# Mutating a nanobody against a lipocalin-like protein from Imperialibacter

One lysine stands out on this lipocalin-like domain-containing protein from Imperialibacter. It sits on a β-strand near two acidic residues and a hydrophobic patch, and the starting nanobody makes three hydrogen bonds to it.

Target sequence: MRTALFTLAAAATLFFTGCKDDDGDASSPLVGTWTLVKTDISGCTNGGNGTSTFTCDDANCLTITMKADNSYQMKTLVNGGVTNDKGTYLLMGDNLEVCRSNGTVCSNGDFALNTVTKSFTLTEIDGATGCTKVTTYKKI

Starting nanobody: QVQLVESGGGLVQPRGSLRLSCAASGFWFGIAQISWYRQAPGKEREMVSTIWLSDGSTNYSDSVKGRFTISRDNAKNTVYLHMNSLKPEDTAVYYCNAQVFMSSPWGQGTQVTVSS

All structures and outcomes here come from computer prediction, so real binding may differ. Numbering is sequential along each chain, not an antibody scheme, and that lysine is target Lys133. Mutations are always in the nanobody, and each design is built from and compared with the current lead.

## Design 1: Phe101→Ala and Ser104→Ile

This CDR3 pair is predicted to bind much more weakly. In the starting design, Phe101 lies against target Ile64, Tyr72, Met74, Val98 and Tyr137, while Ser104 hydrogen-bonds to target Asp126. Alanine removes the ring and isoleunderlying polar contact is lost with isoleucine. Either could matter, but no reliable complex emerges to inspect.

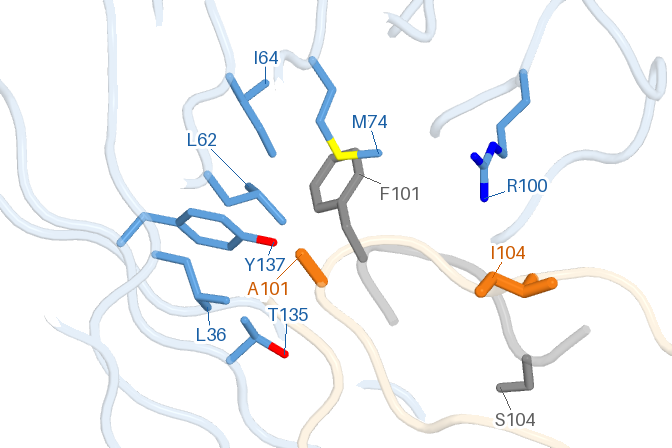
Phe101→Ala and Ser104→Ile near target Ile64, Met74 and Tyr137, with old side chains gray, new ones orange and target residues blue. Only one of the repeated predictions is pictured each time, with dashes for its possible hydrogen bonds; a bond that most other predictions lack is treated as absent in the text.

## Design 2: Phe29→Tyr

This CDR1 mutation is predicted to improve binding and becomes the current lead. The ring keeps its contacts with target Phe54, Asn60 and Cys61, gives up Leu62, and gains a hydrogen bond to the Thr55 backbone. A ring with a polar tip plausibly suits this partly polar surface.

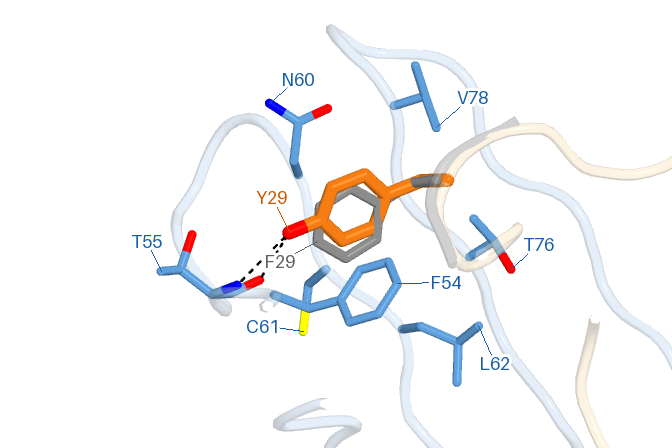
Phe29→Tyr beside target Phe54, Thr55, Asn60 and Cys61.

## Design 3: Tyr29→Gln, Ile31→Trp and Met102→Arg

The triple mutant underperforms badly in silico and yields no trustworthy pose. CDR1 loses the Tyr29 ring and gains bulk at position 31, which only grazes target Phe54 in the lead. In CDR3, arginine puts a charge where methionine meets target Val98 and Leu122. That could be costly, though the three effects cannot be separated.

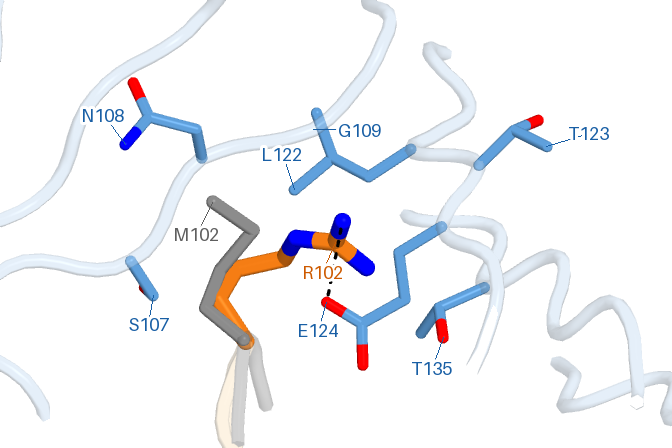
Met102→Arg near target Ser107, Leu122 and Glu124.

## Design 4: Val100→Ile and Phe101→Pro

Together these CDR3 mutations are expected to make a stronger binder, and both carry forward. Ile100 retains valine's backbone hydrogen bond to target Lys133. Pro101 trades phenylalanine's broad contacts for target Leu36 and Leu62, while the nanobody's Met102 now reaches target Ile64. So position 101 need not be aromatic, and proline may help by stiffening the loop.

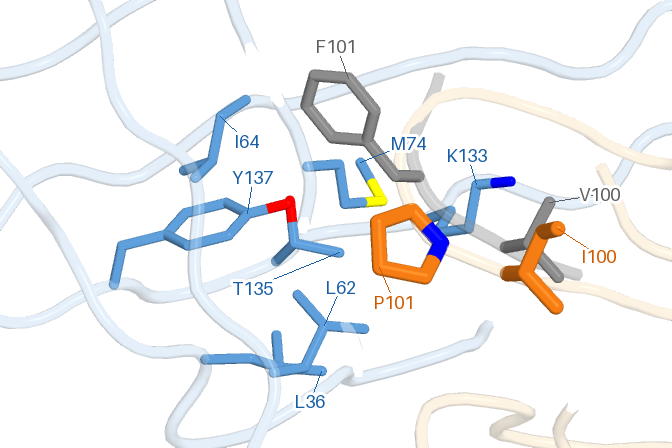
Val100→Ile and Phe101→Pro near target Leu36, Leu62 and Lys133.

## Design 5: Tyr29→Met, Asn59→His and Ser103→Met

Predicted binding is worse with this set. Met29 finds no stable partner, losing tyrosine's packing and its bond to target Thr55. In CDR2, His59 turns a glancing contact into a hydrogen bond with the target Asn46 backbone. In CDR3, Met103 keeps the bond to target Lys133 and adds Arg100 and Val105. The CDR1 losses, which extend to Phe27 and Ala32, may outweigh these gains.

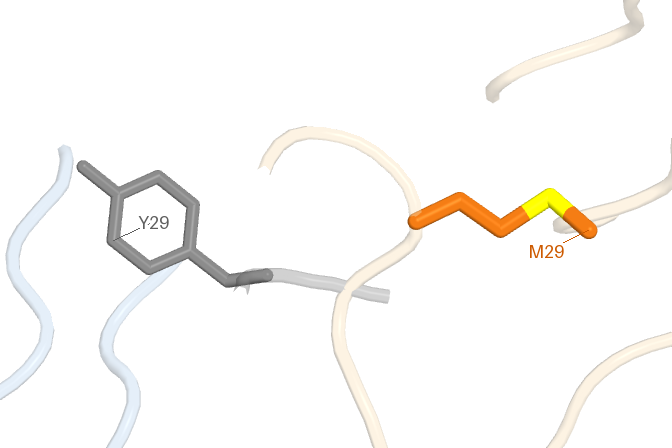
Tyr29→Met, with the old nanobody overlaid on the new pose and no target residue close enough to draw.

## Design 6: Phe27→His and Ala32→Gln

These CDR1 mutations are predicted to impair binding severely. His27 adds target Val78 and Thr83 to phenylalanine's contact with Thr76. Gln32 rests on target Ser52 but loses alanine's backbone bond to it and its packing against Thr39. The nanobody's Trp52 and Ser54 also shed contacts, so the disturbance seems to spread into CDR2.

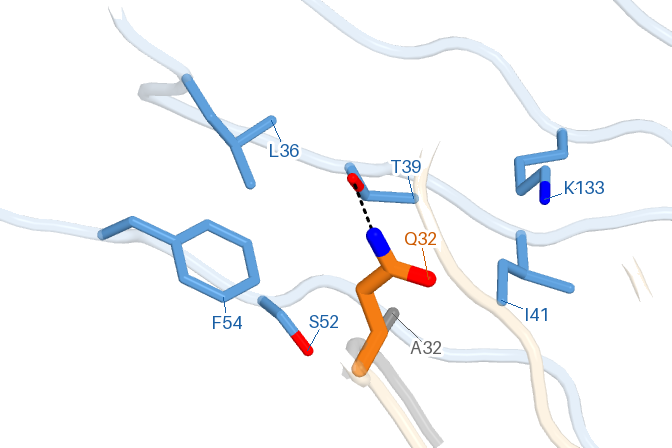
Ala32→Gln near target Thr39, Ser52 and Phe54.

## Design 7: Phe27→Trp, Gln99→Ser and Ser104→Met

A far weaker binder is expected here. Trp27 loses hold of target Thr76. In CDR3, Gln99 hydrogen-bonds to target Asp126 and Lys133 in the lead, and the shorter serine makes neither bond. Met104 replaces another bond to Lys133 with simple packing. Leaving these charged residues short of polar partners is a likely cost.

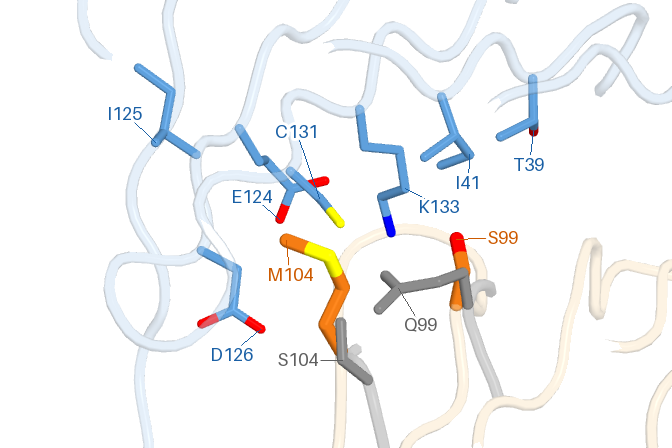
Gln99→Ser and Ser104→Met near target Ile41, Asp126 and Lys133.

## Design 8: Leu53→Tyr and Ser103→Leu

This pair underperforms the current lead in silico. Leu53 in CDR2 only brushes target Ser52, and tyrosine makes no lasting contact. Leu103 keeps serine's backbone bond to target Lys133 and adds packing on Arg100, but neighboring Met102 loses its bond to target Glu124. Bulk at 103 may distort the loop.

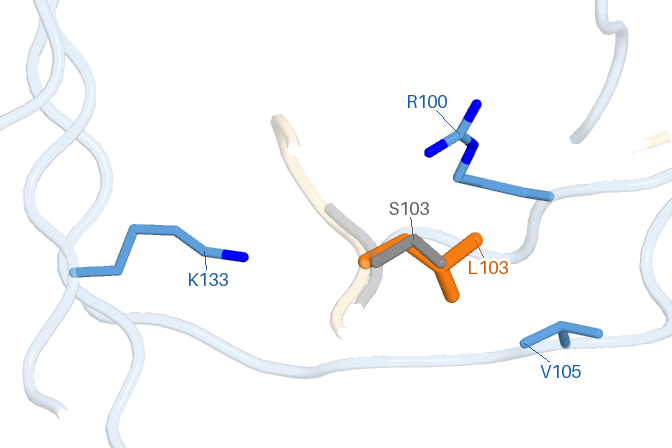
Ser103→Leu near target Arg100, Val105 and Lys133.

## Design 9: Ser54→Asn, Met102→Phe and Ser103→Gly

The combination is predicted to bind more tightly and takes over as the current lead. In CDR2, Asn54 still hydrogen-bonds to target Ser52 and Thr53 and now touches target Phe54. Phe102 keeps methionine's contacts with target Ile64, Val98 and Leu122 and adds Met74, plausibly filling the patch better. Gly103 bonds through its backbone to target Glu124 as well as Lys133, perhaps helped by its flexibility. Individual shares of the gain are unknown.

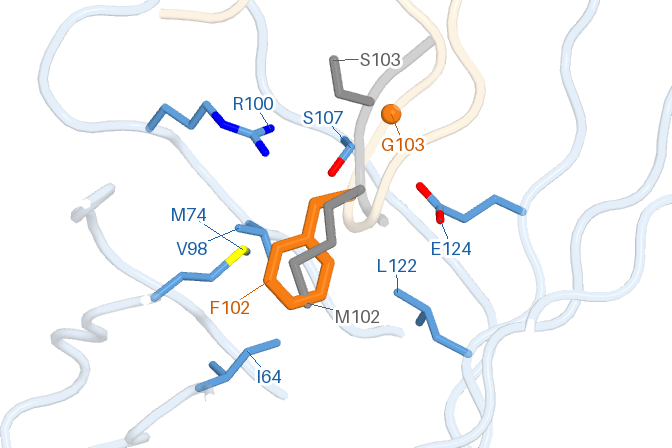
Met102→Phe and Ser103→Gly near target Ile64, Met74, Leu122 and Glu124.

## Design 10: Ala32→Glu, Gln33→Arg and Ile34→Met

This CDR1 set outperforms the current lead in silico, and all three mutations are kept. Ala32 has no steady contact by now, whereas Glu32 reaches target Leu36, Thr39 and Phe54 and hydrogen-bonds to Thr39. Arg33 preserves glutamine's bond to the target Gly48 backbone but leaves Ile41. Neither residue at 34 engages the target. Added reach at 32 is a possible explanation.

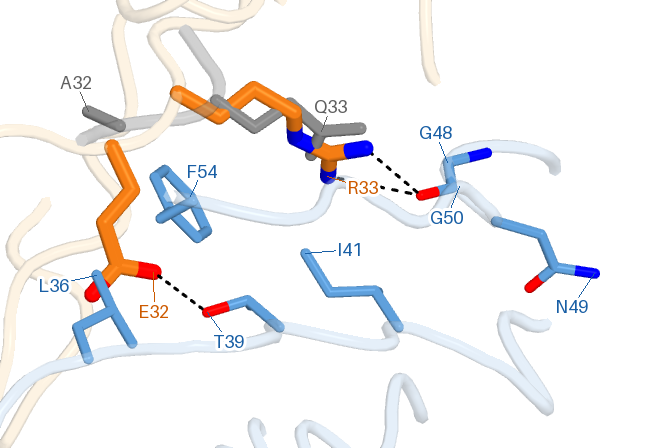
Ala32→Glu and Gln33→Arg near target Leu36, Thr39, Gly48 and Phe54.

## Design 11: Tyr29→Ala

Predicted binding is essentially unchanged, so tyrosine stays. In the current lead, Tyr29 has moved to target Thr76, Val78, Gly81 and Val82, with a backbone bond to Thr83. Alanine keeps only Thr76. The contacts do not explain this tolerance, but the ring seems dispensable in this pose.

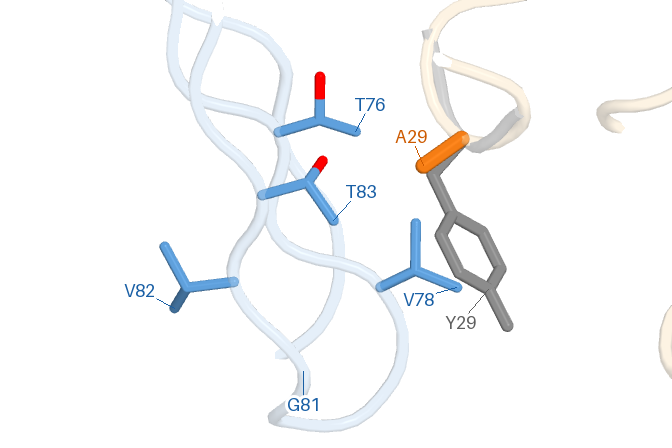
Tyr29→Ala beside target Thr76, Val78 and Thr83.

## Design 12: Asn54→Asp

This CDR2 mutant is predicted to bind far worse. Asparagine hydrogen-bonds to target Ser52 and the Thr53 backbone and leans on Phe54, while aspartate hardly reaches that strand. Their shapes are nearly identical, so the probable cause is the lost amide donor, the added negative charge, or both.

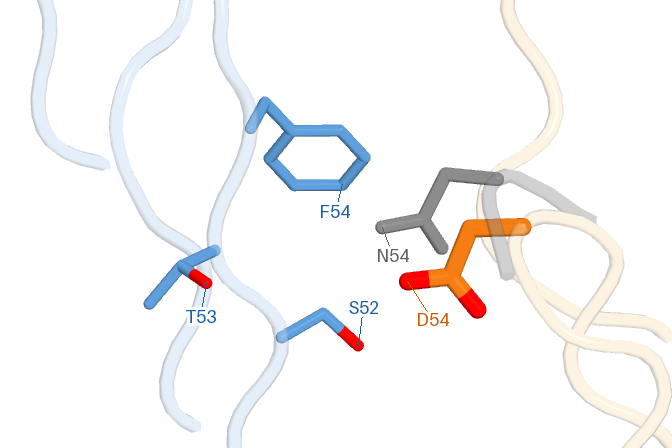
Asn54→Asp beside target Ser52, Thr53 and Phe54.

## Design 13: Tyr29→Phe and Arg33→Gly

Binding is predicted to weaken sharply. Of tyrosine's partners, Phe29 keeps only target Val78, and Gly33 loses the bond to target Gly48. Since alanine is tolerated at 29, suspicion falls on glycine, which may also loosen CDR1, though it is not tested alone.

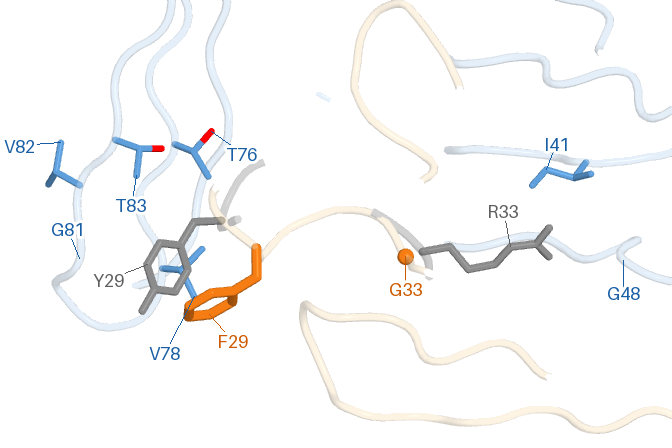
Tyr29→Phe and Arg33→Gly near target Gly48, Val78 and Thr83.

## Design 14: Phe27→Ile

This mutant performs about as well as the current lead in silico and is not adopted. Isoleucine keeps target Thr83 and Asp85 and loses Met74, suggesting that a smaller hydrophobic side chain suffices at this CDR1 position.

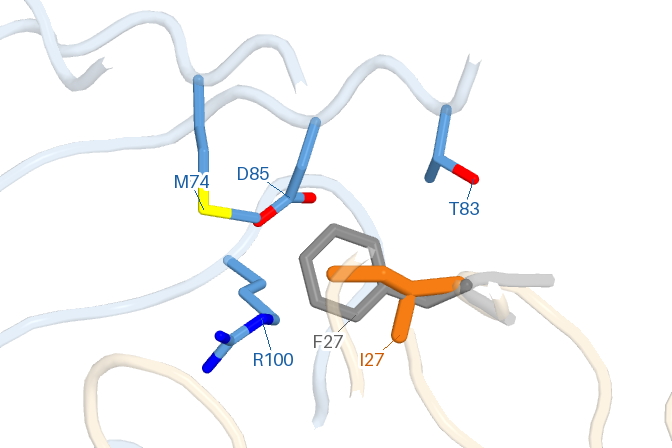
Phe27→Ile near target Met74, Thr83 and Asp85.

## Design 15: Glu32→Leu

No real change in binding is predicted, and glutamate remains. Leucine still lies against target Leu36 and Phe54 but loses Thr39, hydrogen bond included. Packing therefore seems to matter more here than charge.

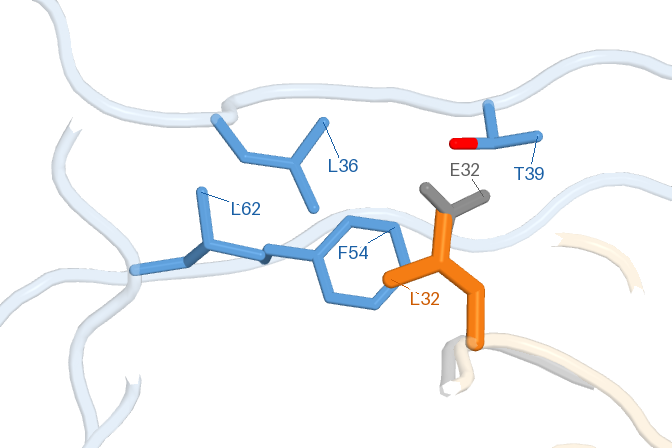
Glu32→Leu near target Leu36, Thr39 and Phe54.

## The final nanobody

Design 10 is the best overall, with a confidently modelled interface and much stronger predicted binding than the start. It carries Phe29→Tyr, Ala32→Glu, Gln33→Arg, Ile34→Met, Ser54→Asn, Val100→Ile, Phe101→Pro, Met102→Phe and Ser103→Gly.

Final sequence: QVQLVESGGGLVQPRGSLRLSCAASGFWYGIERMSWYRQAPGKEREMVSTIWLNDGSTNYSDSVKGRFTISRDNAKNTVYLHMNSLKPEDTAVYYCNAQIPFGSPWGQGTQVTVSS

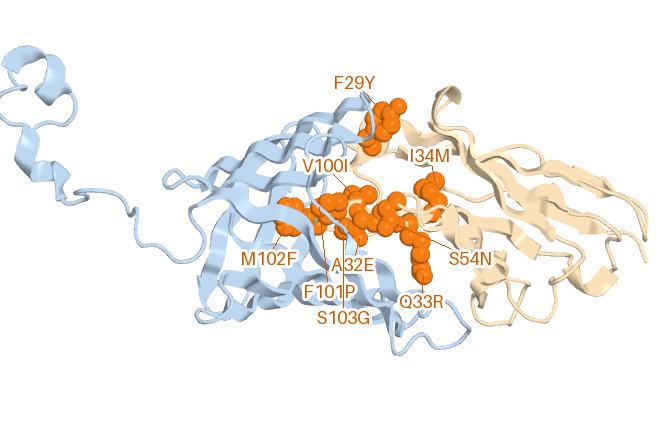
The final complex, with the target pale blue, the nanobody pale orange and the mutated side chains as orange spheres.

## What this target wants

The predictions favor a CDR3 that sets Pro101 and Phe102 against the hydrophobic patch of target Leu62, Ile64, Met74, Val98 and Leu122. Around them, Gln99, Ser104 and the backbones of Ile100 and Gly103 supply hydrogen bonds to target Glu124, Asp126 and Lys133.

In CDR2, they favor a neutral hydrogen-bonding residue at 54, beside Trp52, which spreads across the target strands. In CDR1, they favor a side chain at 32 that reaches target Leu36 and Phe54, and a long polar one at 33 for the Gly48 backbone. Position 27 accepts phenylalanine or isoleucine, and 29 tolerates alanine in the final pose.

The clearest thing to avoid is aspartate at 54. Glycine at 33, serine at 99, arginine at 102 and bulky hydrophobic residues at 103 or 104 also accompany weaker predicted binding, but only alongside other mutations, so those warnings are less certain.